The target is a YbjQ family protein from Microbacterium: MLVTTMNDVPGATITSVIGEVSGLTVRARNIGAQIGAGFKALGGGELKGLTLQLEQTRAEAVQRLIAVAEAQGANAVVAMRYDSNELDQNFQEVVAYGTAVVISS

The starting binder is an antibody Fv, numbered sequentially along each chain: VH: EVQLQQSGPELVKPGASVKISCKASGYTFTVFYMNWMKQSPEKSLEWIGEIFPGSGGTTDNQKFKAKATLTVDKSSSTAYMQLKSLTSEDSAVYYCARFPNQYWGQGTSVTVSS VL: DIVLTQSPASLAVSLGQRATISCRASESVTSSHQKFLQWYQQKPGQPPKVLIYAASIVYSGVPARFSGSGSGTDFSLNIHPVEEDDIAMYFCQQDMFGPHTFGGGTKLEIK

Co-folded model of the target and the binder:
């Protein structure tokens, strides 16, 4: 399954458009309590434990997106985007969405 | 094509450990969670946990936290599950599956006998 | 943990008739965007094979006689017309909440 943020796939032709597909993950907003020590407290520094957890959250959303696309016979998802929303003070939603297609090359 | 090839059957004594392998092919190993399941003859499937191969991060079913350890070797695209302090209750077929479980390994039978 | 209760545990159906298997979750496994409920078929000596994703999406290559429906806590797998190749165990599974959980299974036989 190819997933891209582009509207097409160089070297391939979109032969069928299946439609919009999405995948959702919900994570706790206060994820810092689960991350180990070693923060740089000065501005601009990366919180490496938090960054890793957010990357895994995005990966889960994409895996659910791919599952829906594969179930419907797609071999690619184009125009893939993320969206994130605050559900409440304690939870955040991450959605991956795009257009499921069949490509040939 | 996506394939998950598991290691062969294990016959072991109580108190031993076993390490089951799951070799992945046909996709980018590091960007998909790998799940592990247990199926005993008289019971439904149980989820043991999952691992994200890119980070090595795991989420475990609390029931199996002391029993099972999940690891990966990114260079060989292989996921591992180690079961320790084996008892007859650990006799089952164990599966790896790529989240959200469209692709399954063939299963690894573990038999614990004295 | 979310408990999935399948019924019946065992079902015998004549060829060509309809089989309906239910799965009830102890809590809702549905969000505004997704139903977190799958159906699997398992034949002896084989791993589970996905039939239905997200309650109602029939997986590519699965025969059209399989369908899924439901939301919230109540879900169904429907097989019509039942064929001899459908003799198997059937499981529902949820992945909205950890730990992920499976139903107890339903054995389908031909009468």
């Amino acid at each position: 399954m190819l997933v891209t943020t582009m509207n097409d796939v160089p070297g391939a032709t979109i032969t069928s458009v299946i439609g919009e597909v999405s995948g959702l993950t919900v994570r706790a907003r206060n994820i810092g309590a689960q991350i180990g020590a070693g923060f740089k407290a000065l501005g601009g520094g990366e919180l490496k434990g938090l960054t890793l957890q957010l990357e895994q959250t995005r990966a889960e959303a994409v895996q659910r997106l791919i599952a829906v696309a594969e179930a419907q016979g797609a071999n690619a998802v184009v125009a893939m985007r993320y969206d994130s929303n605050e559900l409440d003070q304690n939870f955040q939603e991450v959605v991956a969405y795009g257009t499921a297609v069949v490509i040939s090359s | 094509e996506v394939q998950l090839q598991q290691s062969g059957p294990e016959l072991v004594k109580p108190g031993a450990s076993v390490k089951i392998s799951c070799k992945a092919s046909g996709y980018t190993f590091t960007v998909f969670y790998m799940n592990w399941m247990k199926q005993s003859p008289e019971k439904s499937l149980e989820w043991i946990g999952e691992i994200f191969p890119g980070s090595g991060g795991t989420t475990d079913n609390q029931k199996f936290k002391a029993k099972a350890t999940l690891t990966v070797d990114k260079s060989s695209s292989t996921a591992y599950m180690q079961l320790k302090s084996l008892t007859s209750e650990d006799s089952a077929v164990y599966y790896c599956a790529r989240f959200p479980n469209q692709y399954w390994g063939q299963g690894t039978s573990v038999t614990v006998s004295s | 943990d979310i408990v999935l209760t399948q019924s019946p545990a065992s079902l015998a159906v004549s060829l060509g008739q309809r089989a309906t298997i239910s799965c009830r979750a102890s809590e809702s496994v549905t969000s505004s965007h997704q139903k977190f409920l799958q159906w699997y078929q398992q034949k002896p000596g084989q791993p589970p094979k996905v039939l239905i994703y997200a309650a109602s999406i029939v997986y590519s290559g699965v025969p059209a006689r399989f369908s899924g429906s439901g939301s919230g806590t109540d879900f169904s797998l429907n097989i019509h017309p039942v064929e001899e190749d459908d003799i198997a165990m059937y499981f529902c599974q949820q992945d909205m909440f950890g730990p992920h959980t499976f139903g107890g299974g339903t054995k389908l036989e031909i009468k």

The site combines a helical face, running from target Leu52 to Gln72, with neighbouring strands that carry Leu24, Val26, Arg27 and Glu93. At the start, heavy-chain aromatic residues lie along the helix around Gln63, while heavy-chain Arg98 and light-chain Asp95 pair with target Glu70 and Arg64. All structures and outcomes here are predictions, untested by experiment. Each round modifies the reference, the best design so far.

We begin with light-chain H33F/S60Y, which performs on a par with the reference in silico. In CDR-L1, Phe33 rests on target Leu24 as histidine did, and also reaches Glu93. In CDR-L2, Tyr60 keeps the backbone hydrogen bond to Ala71 and covers Gly73. The added contact brings no net gain, so neither substitution is kept.

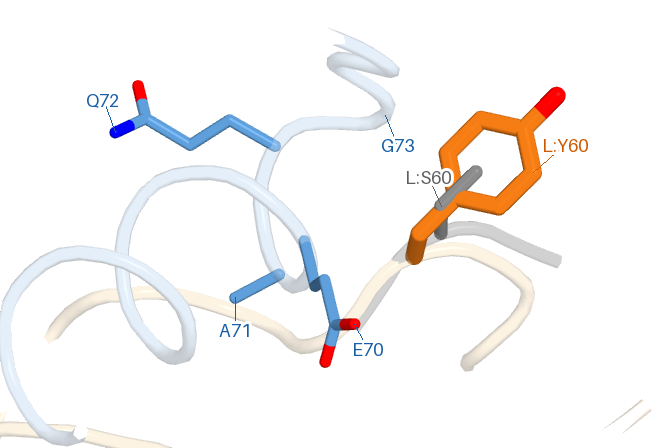
Light-chain S60Y near target Ala71 and Gly73, with the old side chain gray, the new one orange and target residues blue. Each close-up shows one of several predicted models, with close polar atoms joined by dashes; the text goes by what most predictions agree on, which may be fewer bonds.

Round two, heavy-chain S55L with light-chain S31Y, outperforms the reference in silico. Leu55, in CDR-H2, trades a hydrogen bond to target Gln56 for packing against Leu52 and Gln56. In CDR-L1, Ser31 only grazed Leu24, whereas tyrosine spreads over Leu24, Val26 and Leu87 and hydrogen-bonds to Glu93. Both plausibly help by covering nonpolar surface, and both go forward.

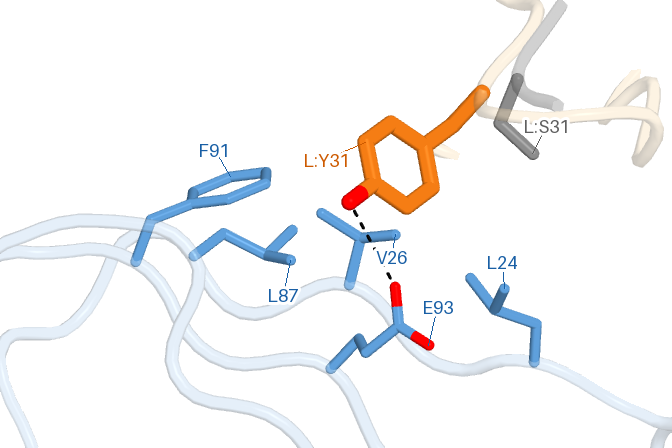
Light-chain S31Y with target Leu24, Val26, Leu87 and Glu93.

Heavy-chain G57D with light-chain F36L is far inferior by the score. Gly57 had brushed target Gln56 and Phe36 had leaned on Arg64, but the variant has no reliable placement to inspect. A new charge near an acidic helix, or the loss of a ring, could be responsible. The reference stands.

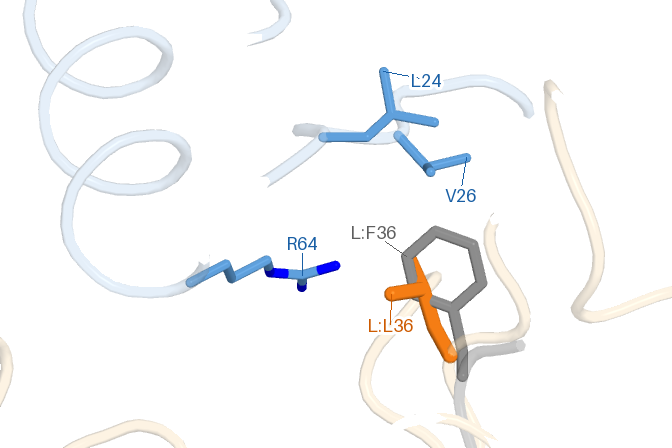
Light-chain F36L with target Leu24, Val26 and Arg64.

Next comes heavy-chain Y33F with light-chain Y59W, and it is superior by the score. In CDR-H1, Phe33 retains the tyrosine's contacts with target Glu60 and Gln63 and adds Gln56. In CDR-L2, Tyr59 was resting on Ala71 alone, while tryptophan spans Ala67, Glu70 and Ala71. Small alanines leave room for a broad ring to lie against a helix, which may contribute. This pair becomes the reference.

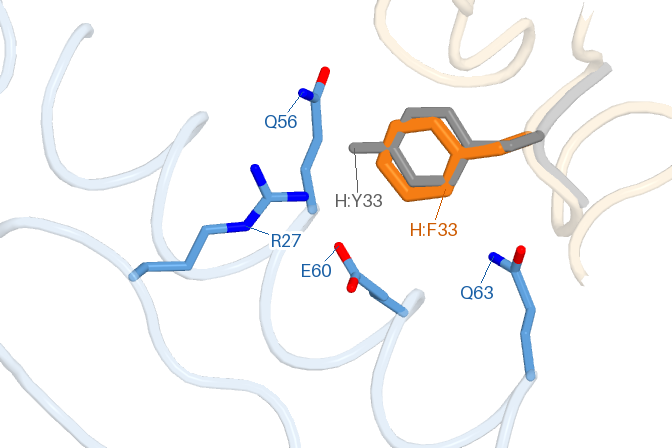
Heavy-chain Y33F with target Arg27, Gln56, Glu60 and Gln63.

In round five, light-chain F36Y/S60Y outperforms that design in silico. Tyr36 stays against target Arg64, and its hydroxyl finds the backbone of Leu24. Tyr60 again extends to Gly73, and nearby light-chain Gln34 gains a hydrogen bond to Ser22. Since S60Y appeared earlier without a net gain, Tyr36 is the tempting explanation, but the partner and background differ. We keep both.

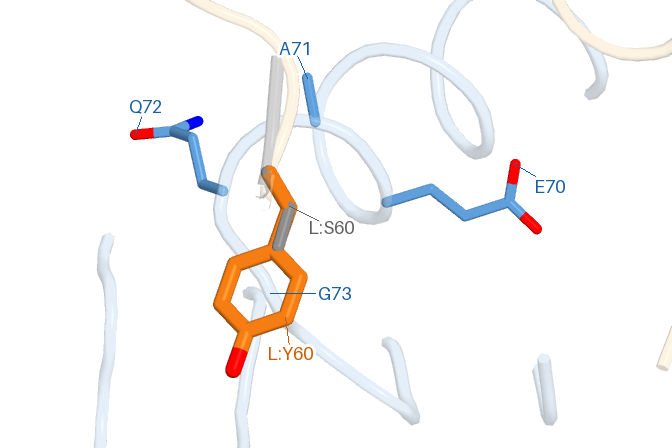
Light-chain S60Y with target Glu70, Ala71, Gln72 and Gly73.

Heavy-chain L55T with light-chain S32K/G98Q also proves superior by the score. Thr55 gives up leucine's contact with target Glu55 but keeps Leu52 and restores the hydrogen bond to Gln56. Lys32 replaces a marginal serine contact with packing on Leu24 and a salt bridge to Glu93, a good fit for a long chain with a positive tip. Gln98, in CDR-L3, just skims Arg27, where glycine had no lasting contact. All three are adopted, sharing the credit.

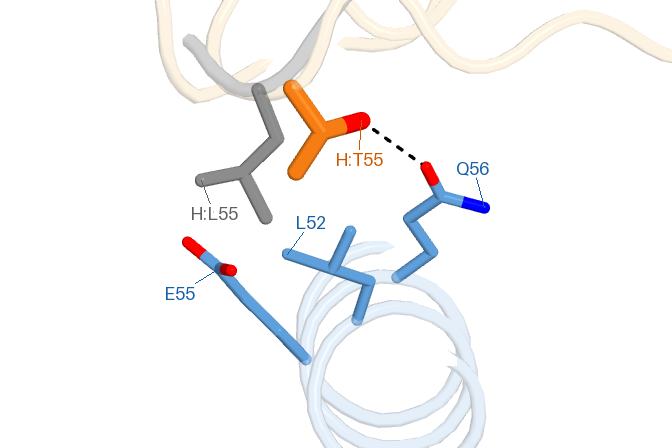
Heavy-chain L55T with target Leu52, Glu55 and Gln56.

Round seven, heavy-chain P100H/Y103G in CDR-H3, underperforms in silico. Pro100 sat on target Ala67, and histidine contacts Arg64 instead. Glycine loses Tyr103's packing and hydrogen bond to Glu70, and heavy-chain Gln102 lets go of that glutamate too. A weaker hold on Glu70, or a looser loop, could explain why this variant is set aside.

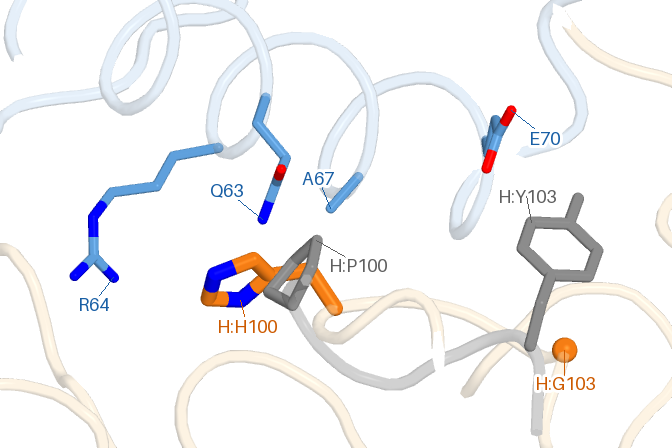
Heavy-chain P100H/Y103G with target Gln63, Arg64, Ala67 and Glu70.

Heavy-chain F99Y/Y103I is likewise inferior by the score. Tyr99 preserves the phenylalanine's contacts with target Glu60, Gln63 and Arg64 and adds a hydrogen bond to Arg64. Ile103, however, no longer engages Glu70. That loss is shared with the previous round, suggesting that Tyr103 matters. The reference is unchanged.

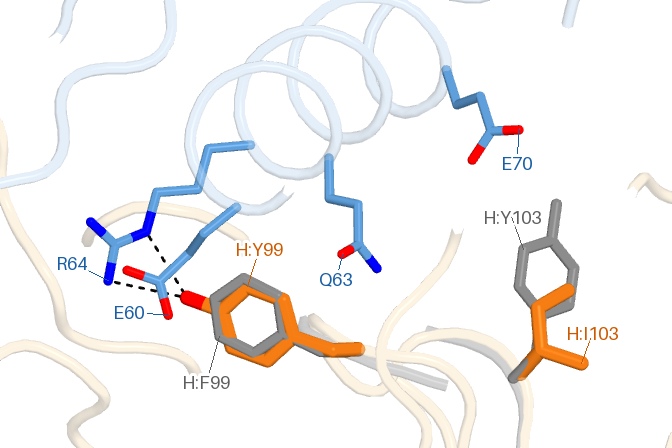
Heavy-chain F99Y/Y103I with target Glu60, Gln63, Arg64 and Glu70.

With heavy-chain P100L and light-chain K32Y/W59I, the design underperforms in silico by a wide margin. Leu100 keeps target Ala67 and adds Arg64. But Tyr32 forfeits the Glu93 salt bridge and hardly reaches Leu24, while Ile59 retains only Ala71 from the tryptophan's footprint. Heavy-chain Glu50 also loses its salt bridge to Arg27. Any of these changes may contribute, and no substitution is kept.

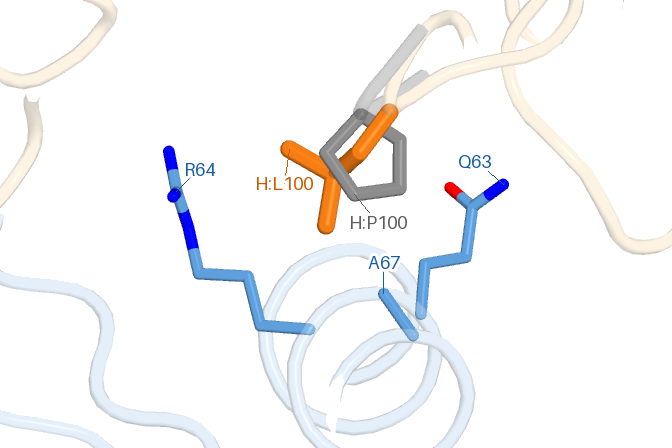
Heavy-chain P100L with target Gln63, Arg64 and Ala67.

Round ten combines heavy-chain Y103M with light-chain Y31S and is far inferior by the score. Methionine, like glycine and isoleucine, fails to hold target Glu70. Ser31 still hydrogen-bonds to Glu93 but leaves the tyrosine's packing on Leu24 and Val26 behind, hinting that this hydrogen bond cannot stand in for the ring. Both tyrosines stay.

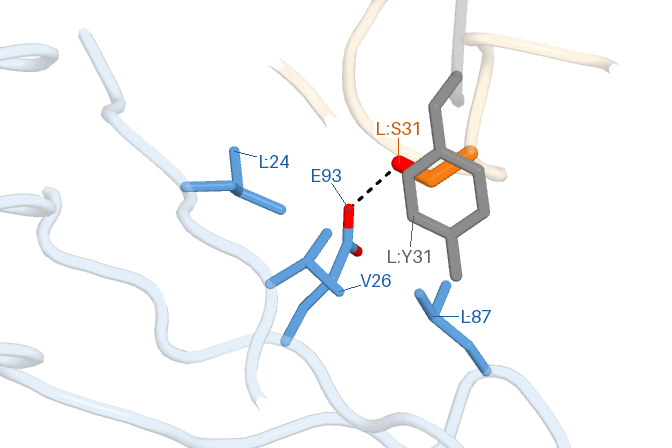
Light-chain Y31S with target Leu24, Val26, Leu87 and Glu93.

Heavy-chain R98N/F99R underperforms heavily in silico. Asn98 drops the salt bridge to target Glu70, and Arg99 takes it over, abandoning the phenylalanine's place on Glu60, Gln63 and Arg64. Heavy-chain Tyr103 also comes away from Glu70. Moving the charge along the loop apparently cannot pay for the lost packing, and we discard the pair.

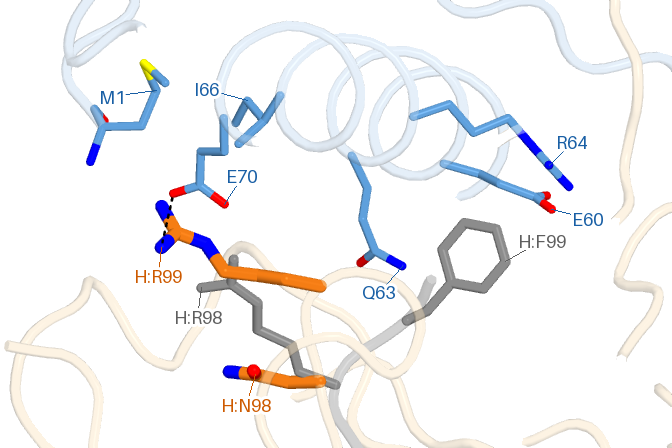
Heavy-chain R98N/F99R with target Glu60, Gln63, Arg64 and Glu70.

For heavy-chain F33S/F99Y, the result is far inferior by the score. Ser33 hydrogen-bonds to target Gln63 but loses the ring's packing across Gln56, Glu60 and Gln63. Tyr99 again bonds to Arg64, this time without its backbone bond to Gln63. The missing ring at 33 is a likely cost, though Tyr99 has now appeared in two unfavorable variants. Neither is retained.

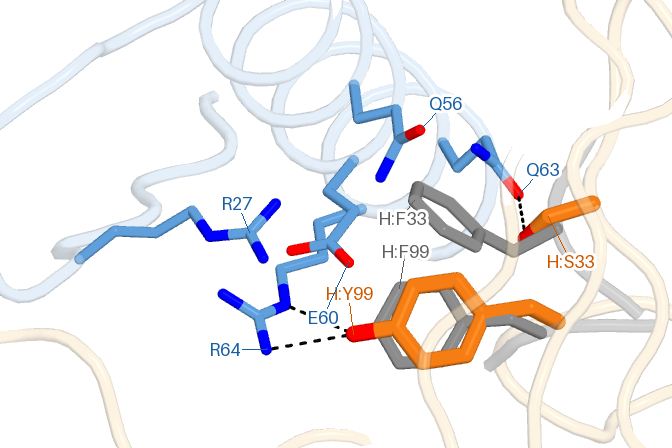
Heavy-chain F33S/F99Y with target Arg27, Gln56, Glu60, Gln63 and Arg64.

Round thirteen, light-chain Y31D/K32Y/I57D, underperforms sharply in silico and is dropped. In the reference, Tyr31 and Lys32 hold target Leu24 and Glu93, and Ile57 rests on Gln72. The variant's position is too uncertain to assign contacts, but removing a positive charge and adding a negative one near Glu93 would be expected to hurt.

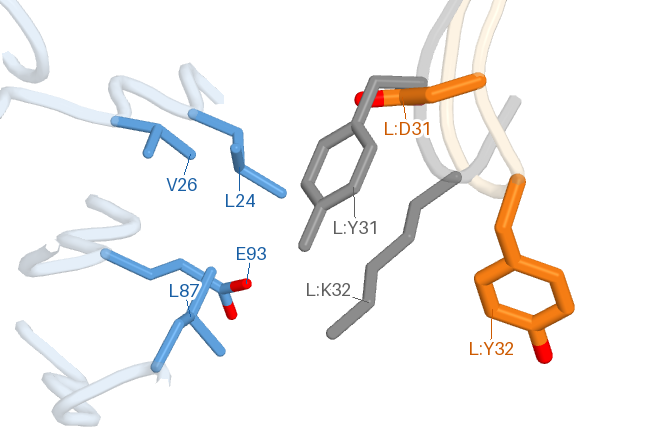
Light-chain Y31D/K32Y laid onto the reference pose, with target Leu24, Val26, Leu87 and Glu93.

Light-chain Y31F/I57L/D95L is also far inferior by the score. Again no dependable pose emerges. Phe31 lacks the hydroxyl that met target Glu93, Leu57 reshapes the side chain that lay on Gln72, and Leu95 cannot form Asp95's salt bridge to Arg64. That last change is the most drastic chemically, though it is not isolated. The reference holds.

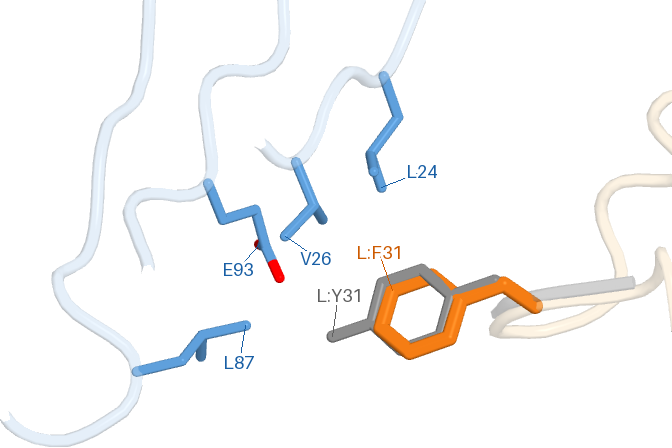
Light-chain Y31F laid onto the reference pose, with target Leu24, Val26, Leu87 and Glu93.

Then heavy-chain F33Y with light-chain Y53F underperforms in silico. Tyr33 keeps its helix contacts and gains a hydrogen bond to target Arg27, while framework Phe53 sits on Ala67 and Val68 as tyrosine did. Elsewhere, heavy-chain Phe52 slips off Glu55 and light-chain Trp59 off Ala67. The contacts do not clearly explain the decline, and we keep the reference.

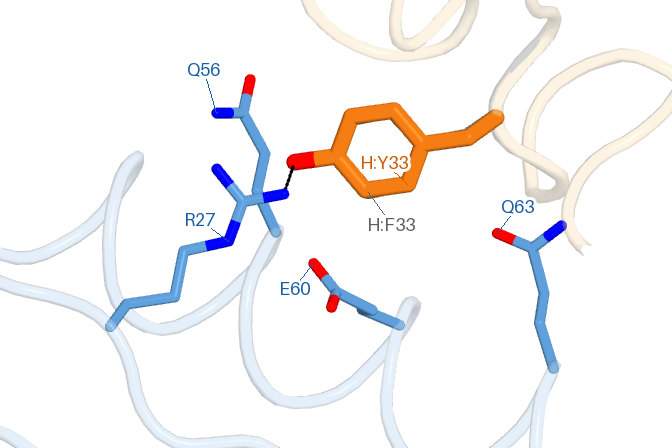
Heavy-chain F33Y with target Arg27, Gln56, Glu60 and Gln63.

Heavy-chain Q102T with light-chain Y31F comes out level by the score, leaving the reference in place. Thr102 loses the hydrogen bond to target Glu70 and only brushes the helix. Phe31 loses the bond to Glu93 but covers Leu24, Val26 and Leu87. Both hydrogen bonds therefore look dispensable, which points to I57L or D95L as the trouble in round fourteen.

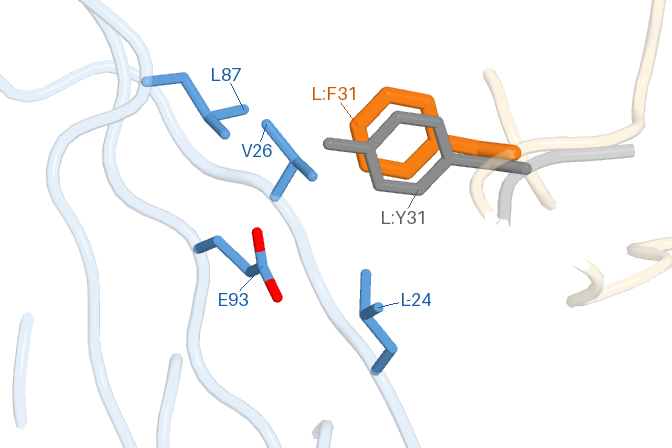
Light-chain Y31F with target Leu24, Val26, Leu87 and Glu93.

The best design overall is the one from round six, carrying heavy-chain Y33F/S55T and light-chain S31Y/S32K/F36Y/Y59W/S60Y/G98Q. It far outperforms the start in silico, and its interface is predicted with confidence.

Its sequence is: VH: EVQLQQSGPELVKPGASVKISCKASGYTFTVFFMNWMKQSPEKSLEWIGEIFPGTGGTTDNQKFKAKATLTVDKSSSTAYMQLKSLTSEDSAVYYCARFPNQYWGQGTSVTVSS VL: DIVLTQSPASLAVSLGQRATISCRASESVTYKHQKYLQWYQQKPGQPPKVLIYAASIVWYGVPARFSGSGSGTDFSLNIHPVEEDDIAMYFCQQDMFQPHTFGGGTKLEIK

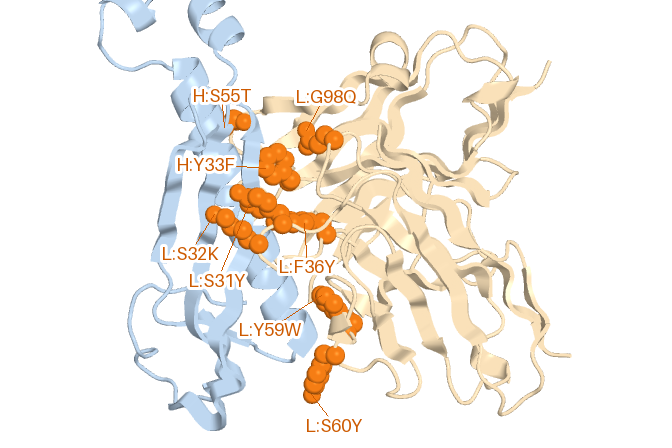
The final complex, with the target pale blue, the binder pale orange and side chains that differ from the start as orange spheres.

So what does this target want? With the caution that substitutions were always tried in groups, the predictions favor rings laid across its helix: phenylalanines at heavy-chain 33 and 99 around Glu60 and Gln63, and tryptophan at light-chain 59 over Ala67 and Ala71, with heavy-chain Pro100 left in place. On the strands, they favor tyrosine or phenylalanine at light-chain 31 over Leu24 and Val26, and tyrosine at light-chain 36 to reach the Leu24 backbone.

They also favor matched charges: heavy-chain Arg98, supported by Tyr103, at target Glu70, light-chain Asp95 at Arg64, and light-chain Lys32 at Glu93. At the edge, heavy-chain Thr55 suits the mixed surface of Leu52 and Gln56. What they suggest avoiding is replacing the central rings with small or flexible side chains, removing those charge partners, bringing aspartate near the target's glutamates, or giving up packing for one more hydrogen bond.